A methionine on a helical face of the target, a plasmid stabilization protein from an unclassified Asticcacaulis, lay beneath a cluster of hydrophobic side chains from the starting nanobody. Arginines and acidic residues lined the surrounding surface. The structures and binding effects described here, however reasonable they appear, were computed and not measured.

Target sequence: MRVSLSAQAETSLEQIGDYIAQDSPRQAMIFIRKLRKAALALGNHPKAYPLIPRYEKYGHRRKPYGSYVIIYTVDGDHVVIDAILHSAQDYEILLFPNA

Starting nanobody: EVQLVESGGGVVQPGGSLRLSCAASGSTLSVYITAWYRQAPGKQRELVALILGGRPIISADSVKGRFTISRVNAKDTVYLQMNSLRPEDTALYYCYMDILPGGILDDYWGQGTLVTVSS

Backbone model:
Amino acid sequence: MRVSLSAQAETSLEQIGDYIAQDSPRQAMIFIRKLRKAALALGNHPKAYPLIPRYEKYGHRRKPYGSYVIIYTVDGDHVVIDAILHSAQDYEILLFPNA
Amino acid sequence: EVQLVESGGGVVQPGGSLRLSCAASGSTLSVYITAWYRQAPGKQRELVALILGGRPIISADSVKGRFTISRVNAKDTVYLQMNSLRPEDTALYYCYMDILPGGILDDYWGQGTLVTVSS
């Protein structure tokens, strides 16, 4: 199944990469490549991770990755990476601000 | 099927400039990371500069202020502008890209282009 990153997810990758690169450009490259690879691998098992509790009707799923969480949806025949957020964030407020 | 072709290497005097280029060939380029590495004889390969997502980053402290990495908006060519060259910049320079042909992320390397800085 095809996987694409939303504009918000691309922005998250840039911010994560920039943060790490302040200390180590090499480590930023390694981590971002691994994180992108983990997100793209969701196309192989798109429904392997649970829907976000209490917000299941919106179809967002979460995959943990180290200190981060990959937020994605299955949209017909492809996977959309909606955001990549730090695991300490309250991602429900960020994703569902009217709730 | 994807090939990276470097050019622009050569012999230059100290204080001179060179511009290396790396062109990717193939059907569709979905490139997120591009980088230049170098390897001097008897030394380990060193990351010199990269573009991560669209942000150029100089990795080697010894080249800050002298080298610039860029990518043309047409998306298939990456440049390394090398100014104020020093003998210690002598190395084989490699282009690297992570490219997504057909939906599979993979690493691509050029064969290298030699830069010699000698007086």

Residues were numbered sequentially along each chain, without an antibody numbering scheme. All replacements were made in the binder, and each variant was built on and compared with the baseline, the best design up to that point.

## Variant 1: CDR2

In p.Leu52Tyr/p.Arg55Lys, the original leucine packed against target Gly17 and Ile32, and the arginine formed a salt bridge with target Asp18. The variant ranked far worse and was discarded. No reliable pose emerged. Since lysine retains the positive charge, crowding by tyrosine was a plausible cause, although the replacements were not separated.

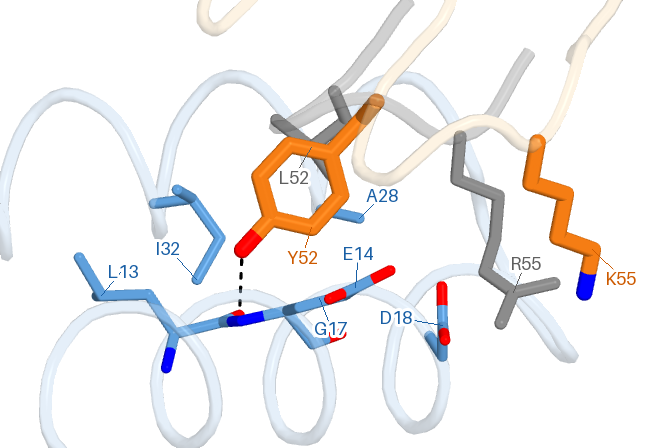
The p.Leu52Tyr/p.Arg55Lys replacements near target Gly17, Asp18 and Ile32, with old side chains gray, new ones orange and target residues blue. Each close-up shows one of several predicted models, with close polar atoms joined by dashes; only those that persist from model to model count as bonds in the text.

## Variant 2: CDR2 and CDR3

Before p.Leu52Ile/p.Gly54Arg/p.Leu100Tyr, Leu52 touched target Gly17 and Ile32, Gly54 had no persistent partner, and Leu100 rested on target Leu40. Predicted binding was greatly improved, and this became the baseline. Ile52 packed against target Ala28 and Ile32. Arg54 formed a salt bridge and a backbone hydrogen bond with target Glu14, and hydrogen-bonded to Thr11. Tyr100 kept Leu40 and added a hydrogen bond to the target's Val3 backbone. Engaging an unused acidic patch probably helped, but the credit could not be divided.

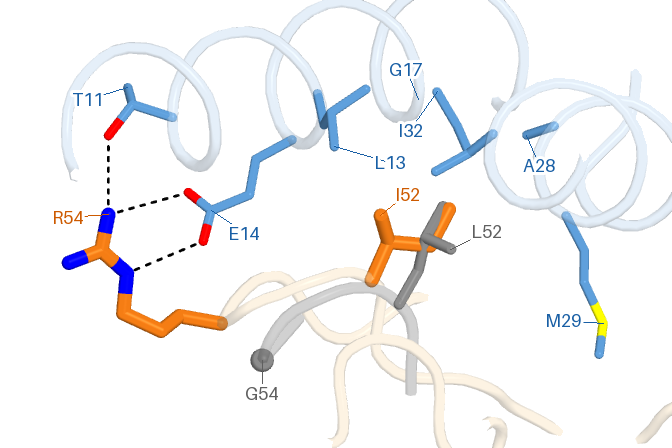
The p.Leu52Ile/p.Gly54Arg replacements with target Thr11, Glu14, Ala28 and Ile32.

## Variant 3: CDR3

The pair p.Pro101Ser/p.Asp107Glu replaced a proline with no stable target contact and an aspartate salt-bridged to target Arg33. It scored above the baseline and was carried forward. Ser101 remained free, while Glu107 kept the bridge. Binder Asp98 switched from target Arg36 to Arg33, and hydrogen bonds from binder Tyr96 and Tyr100 disappeared. Concentrating negative charge around Arg33 may have helped, as may altered loop flexibility.

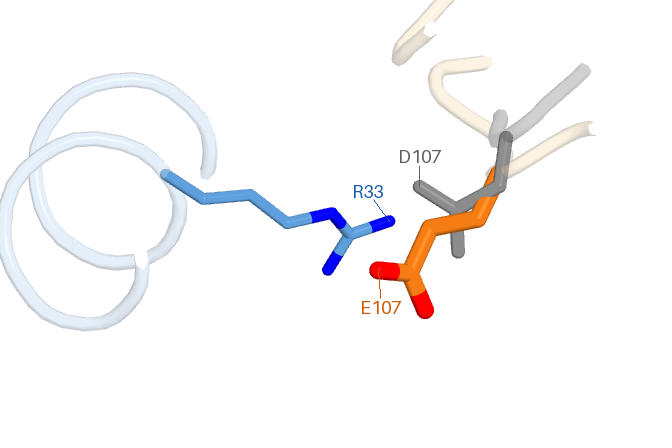
The p.Asp107Glu replacement beside target Arg33.

## Variant 4: CDR1 and CDR3

Ahead of p.Tyr32Leu/p.Asp98Glu, Tyr32 packed against target Glu10, Leu13, Ile32 and Arg36 and hydrogen-bonded to the Glu10 backbone, while Asp98 paired with target Arg33. The variant was predicted to destabilize the complex and was dropped. Glu98 bridged both Arg33 and Arg36, but Leu32 no longer reached Glu10. The extra ion pair perhaps failed to compensate for losing the broad aromatic ring.

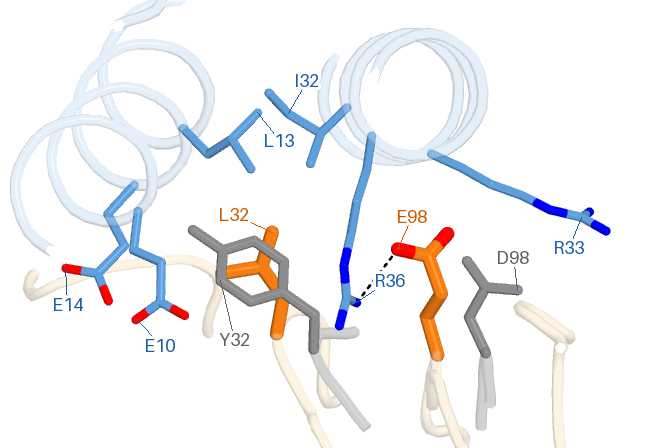
The p.Tyr32Leu/p.Asp98Glu replacements among target Glu10, Leu13, Ile32, Arg33 and Arg36.

## Variant 5: the central cluster

The replacements p.Ile33Phe/p.Tyr96Met/p.Leu105Val altered residues that contacted, respectively, target Met29, Ile32 and Arg33; Met29; and Lys37 and Leu40. Predicted affinity was much lower, so none was kept. Phe33 lost target Ile32, Met96 only grazed Arg33, and Val105 scarcely reached Arg36 and Leu40. Hydrophobic character alone seemed insufficient when side-chain shape changed.

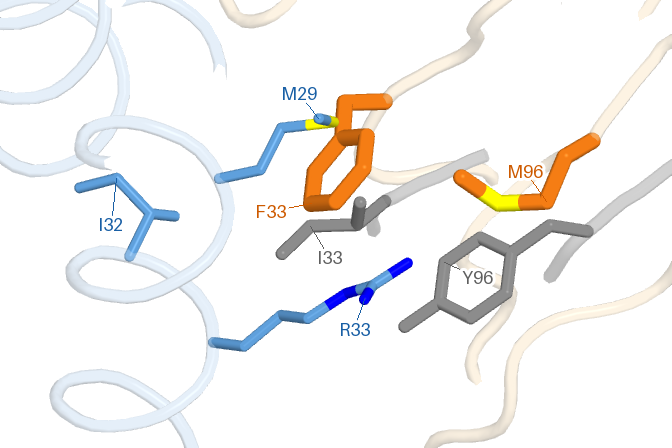
The p.Ile33Phe/p.Tyr96Met replacements against target Met29, Ile32 and Arg33.

## Variant 6: CDR3

With p.Asp98Tyr/p.Tyr100Leu, the binder gave up an aspartate paired with target Arg33 and a tyrosine lying on target Leu40. It scored far below the baseline. The pose shifted: Tyr98 occupied target Leu13, Ile32 and Arg36, binder Tyr32 lost Leu13 and Arg36, and Leu100 merely brushed target Glu10. The new ring apparently competed for an occupied patch while sacrificing a salt bridge.

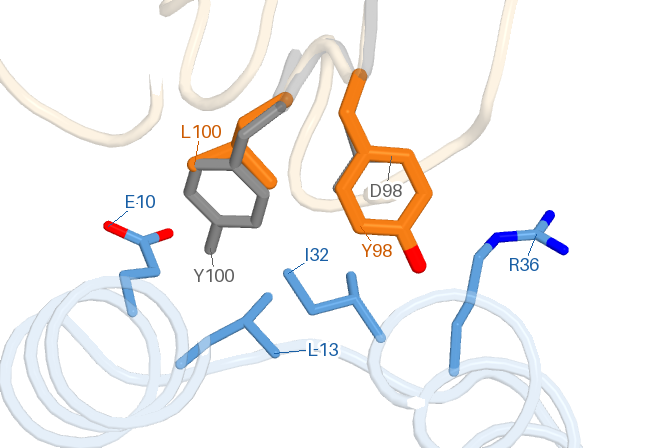
The p.Asp98Tyr/p.Tyr100Leu replacements near target Glu10, Leu13, Ile32 and Arg36, with the old binder laid onto the new pose.

## Variant 7: CDR1 and CDR3

In p.Ser30Arg/p.Tyr96Leu, the outgoing serine lightly touched target Arg36 and the tyrosine packed on target Met29. Predicted binding was reduced, leaving the baseline in place. Arg30 found no lasting partner, and Leu96 hardly reached Met29. Both poorer coverage of the methionine and a positive charge near Arg36 could have contributed.

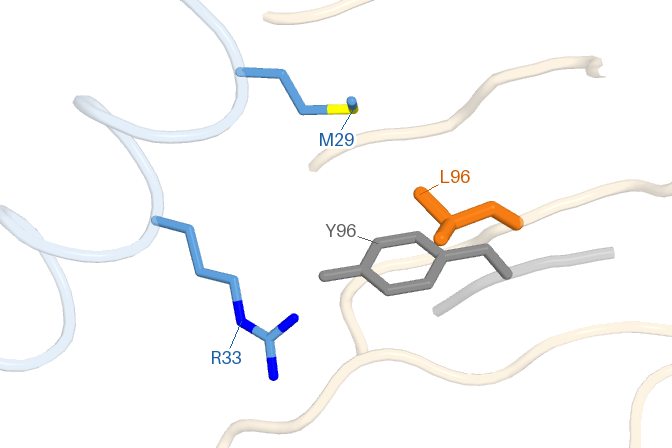
The p.Tyr96Leu replacement with target Met29 and Arg33.

## Variant 8: CDR2

The pair p.Ile58Leu/p.Ser59Gly involved target Pro25, which Ile58 skimmed and Ser59 packed against. The variant ranked worse and was set aside. Leu58 remained marginal, and Gly59 barely met the proline. Removing the serine side chain probably cost a small but useful contact and may have loosened the backbone.

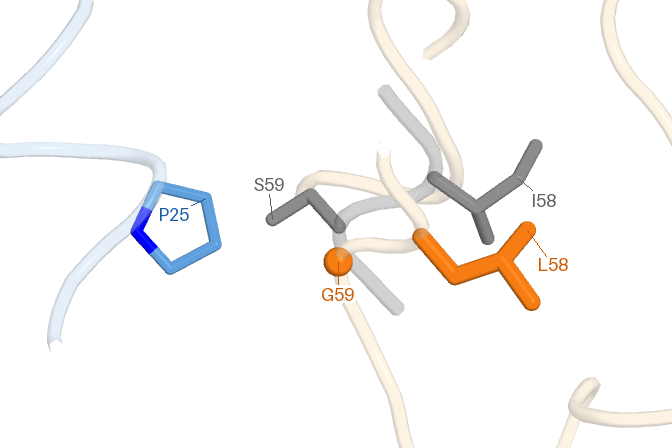
The p.Ile58Leu/p.Ser59Gly replacements beside target Pro25.

## Variant 9: CDR1 and CDR2

Before p.Tyr32Trp/p.Leu50Tyr/p.Ile52Leu, Tyr32 spanned target Glu10, Leu13, Ile32 and Arg36, Leu50 touched Met29, and Ile52 touched Ala28 and Ile32. The combination was predicted to destabilize the complex strongly and was rejected. Trp32 lost Glu10, and Leu52 moved to target Glu14. Tyr50 kept Met29 and gained packing and a hydrogen bond to the backbone of target Pro25. The larger rings may have pushed neighbouring side chains out of place.

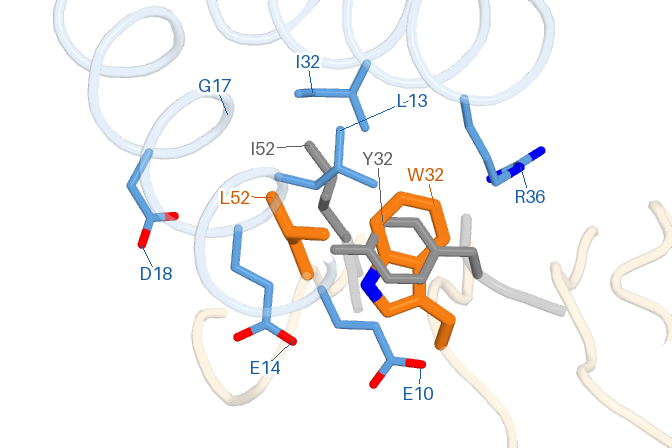
The p.Tyr32Trp/p.Ile52Leu replacements among target Glu10, Leu13, Glu14, Ile32 and Arg36.

## Variant 10: CDR2 and CDR3

The replacements p.Ser59Trp/p.Asp98Gln removed a serine lying against target Pro25 and an aspartate bridged to target Arg33. The result ranked far below the baseline, which stood. No dependable pose was obtained, so contacts offered no explanation. Tryptophan might have been too bulky, and glutamine cannot form a salt bridge.

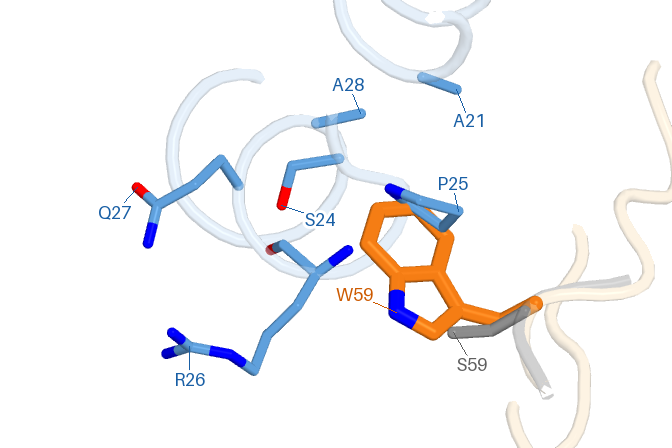
The p.Ser59Trp replacement near target Ala21, Pro25 and Arg26, with the variant laid onto the earlier design's pose.

## Variant 11: CDR2 and CDR3

In p.Leu50Met/p.Glu107Asp, the leucine had packed on target Met29, and the glutamate had packed and paired with target Arg33. Predicted affinity was far lower, and neither replacement was retained. Met50 touched Met29 and target Pro25, while Asp107 kept the salt bridge without the packing. Binder Leu47 lost target Arg26, and binder Ile52 lost Ala28. These modest changes did not clearly explain so large a decline.

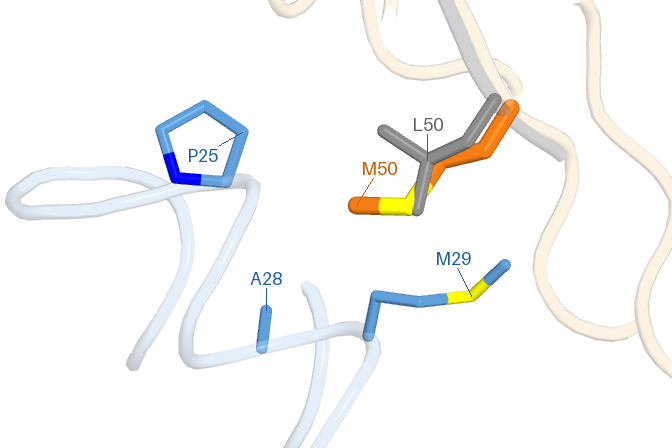
The p.Leu50Met replacement with target Pro25, Ala28 and Met29.

## Variant 12: CDR2 and CDR3

The set p.Ile58Val/p.Asp98Tyr/p.Glu107Leu changed an isoleucine at the edge of target Pro25 and both acids paired with target Arg33. Predicted binding was sharply reduced, and the variant was abandoned. Its pose could not be established. Leaving Arg33 without its countercharges was the likeliest cause.

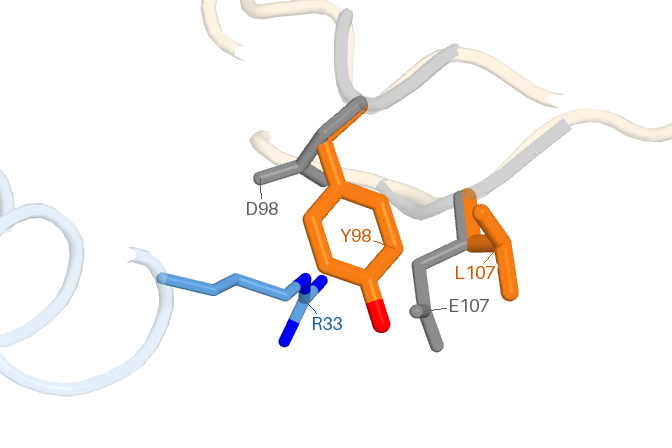
The p.Asp98Tyr/p.Glu107Leu replacements around target Arg33, with the variant laid onto the earlier design's pose.

## Variant 13: CDR1 and CDR3

Before p.Tyr32Phe/p.Thr34Val/p.Glu107Asp, Tyr32 packed and hydrogen-bonded at target Glu10, Thr34 had no regular contact, and Glu107 bridged target Arg33. Predicted binding was essentially unchanged, and the baseline was retained. Phe32 preserved all the tyrosine's packing without the hydrogen bond, suggesting that the hydroxyl was dispensable. Val34 stayed uninvolved, Asp107 held Arg33, and binder Asp98 returned to target Arg36. Tolerance of Asp107 here cast suspicion on Met50 in variant 11.

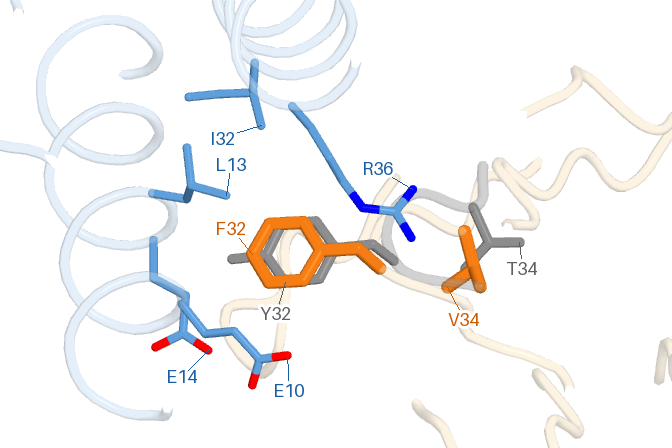
The p.Tyr32Phe/p.Thr34Val replacements near target Glu10, Leu13, Ile32 and Arg36.

## Variant 14: CDR2 and CDR3

With p.Ile52His/p.Asp106Gln/p.Glu107Gln, the changes fell on an isoleucine against target Ala28 and Ile32, an aspartate grazing target Arg33, and a glutamate bridged to it. The variant ranked much worse and was not adopted. It yielded no trustworthy pose. A polar ring on a hydrophobic patch and the loss of negative charge near Arg33 were both plausible liabilities.

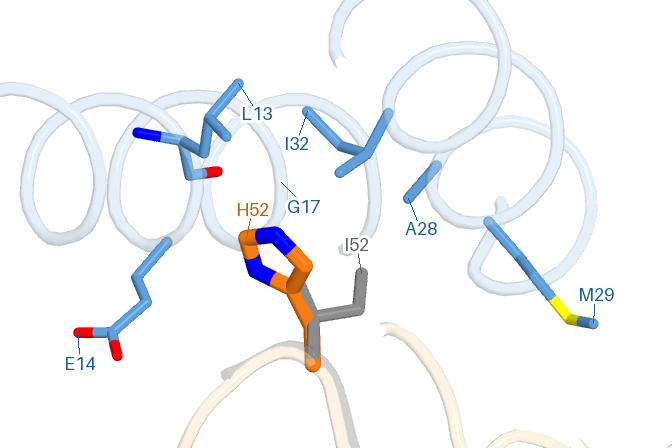
The p.Ile52His replacement near target Leu13, Gly17, Ala28 and Ile32, with the variant laid onto the earlier design's pose.

## Variant 15: CDR1

The pair p.Ser30Asp/p.Tyr32Phe replaced a serine that skimmed target Arg36 and the tyrosine spanning target Glu10, Leu13, Ile32 and Arg36. Predicted affinity was higher, and this became the baseline. Asp30 formed a salt bridge with Arg36, while Phe32 kept the packing but not the hydrogen bond. Because Phe32 had appeared in the neutral variant 13, the new ion pair was the likelier source of the gain, though it was never tested alone.

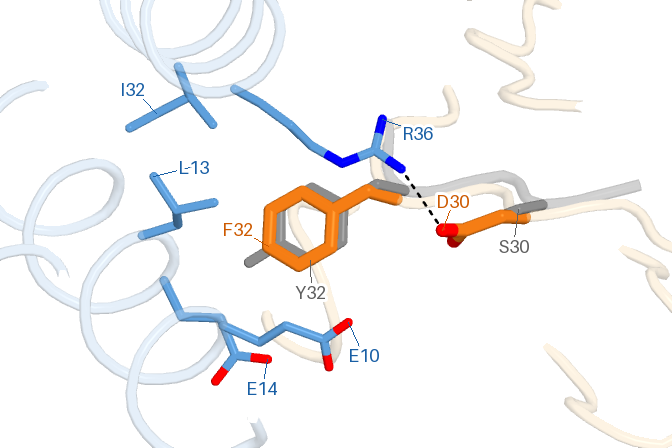
The p.Ser30Asp/p.Tyr32Phe replacements with target Glu10, Leu13, Ile32 and Arg36.

## Variant 16: CDR2 and CDR3

Ahead of p.Gly53Asp/p.Ser59Asp/p.Tyr100Leu, Gly53 lightly touched target Glu14, Ser59 packed on Pro25, and Tyr100 on Leu40. The variant scored far below the baseline and was discarded. No credible pose was found. Since the starting design had accommodated Leu100, the aspartates were more suspect, particularly Asp53, which may have repelled Glu14.

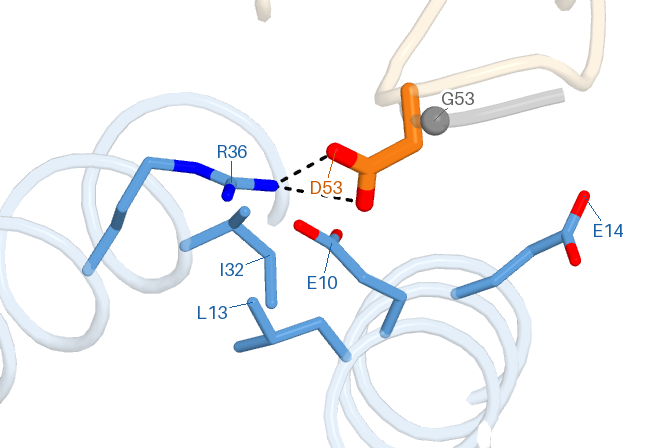
The p.Gly53Asp replacement near target Glu10, Leu13 and Glu14.

## Variant 17: CDR2 and CDR3

In p.Arg55Asp/p.Tyr100Leu, the arginine had packed against target Glu14 and Asp18 and bridged the latter, while the tyrosine covered target Leu40. The pair was predicted to destabilize the complex and was not kept. Leu100 still contacted Leu40. Asp55 made a backbone hydrogen bond to Asp18 but brought like charges together, so exchanging attraction for repulsion probably contributed.

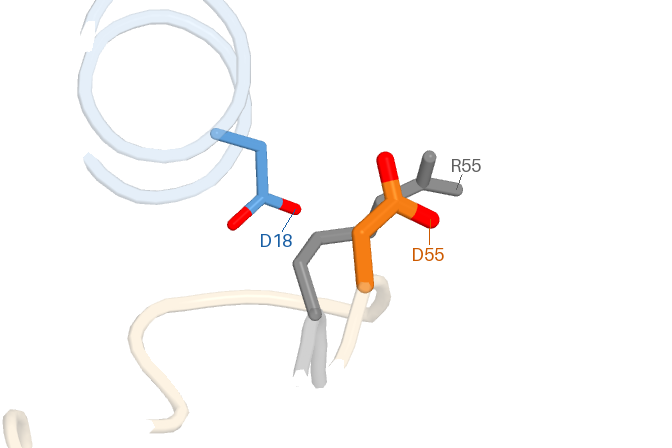
The p.Arg55Asp replacement beside target Asp18, with the old binder laid onto the new pose.

## The resulting design and the target's preferences

The best design was variant 15, which accumulated p.Ser30Asp/p.Tyr32Phe/p.Leu52Ile/p.Gly54Arg/p.Leu100Tyr/p.Pro101Ser/p.Asp107Glu. It ranked far above the starting nanobody, and its interface was predicted with confidence.

Final sequence: EVQLVESGGGVVQPGGSLRLSCAASGSTLDVFITAWYRQAPGKQRELVALIIGRRPIISADSVKGRFTISRVNAKDTVYLQMNSLRPEDTALYYCYMDIYSGGILDEYWGQGTLVTVSS

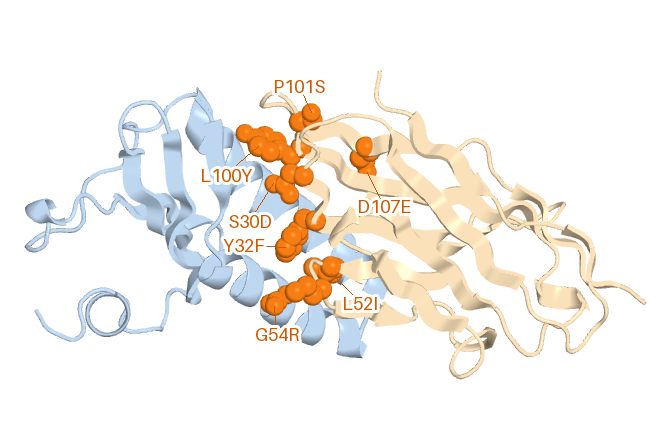
The final complex, with the target pale blue, the binder pale orange and side chains differing from the start shown as orange spheres.

Although replacements were always tested in groups, the predictions favored a closely fitted hydrophobic centre flanked by complementary charges. Binder Ile33, Tyr37, Leu47, Leu50 and Tyr96 enclosed target Met29. Isoleucine at binder position 52 suited target Ala28 and Ile32, and phenylalanine or tyrosine at position 32 covered target Leu13 and its neighbours. At the edges, binder Ser59 fitted against target Pro25, while binder Tyr100 and Leu105 covered target Leu40.

The favored charges were acids at binder positions 98 and 107 for target Arg33, an acid at position 30 for target Arg36, and arginines at positions 54 and 55 for target Glu14 and Asp18. The predictions disfavored variants that neutralized the partners of Arg33, placed acids beside Glu14 or Asp18, introduced rings at binder positions 33, 50, 52 or 59, or gave up the tyrosine at position 96.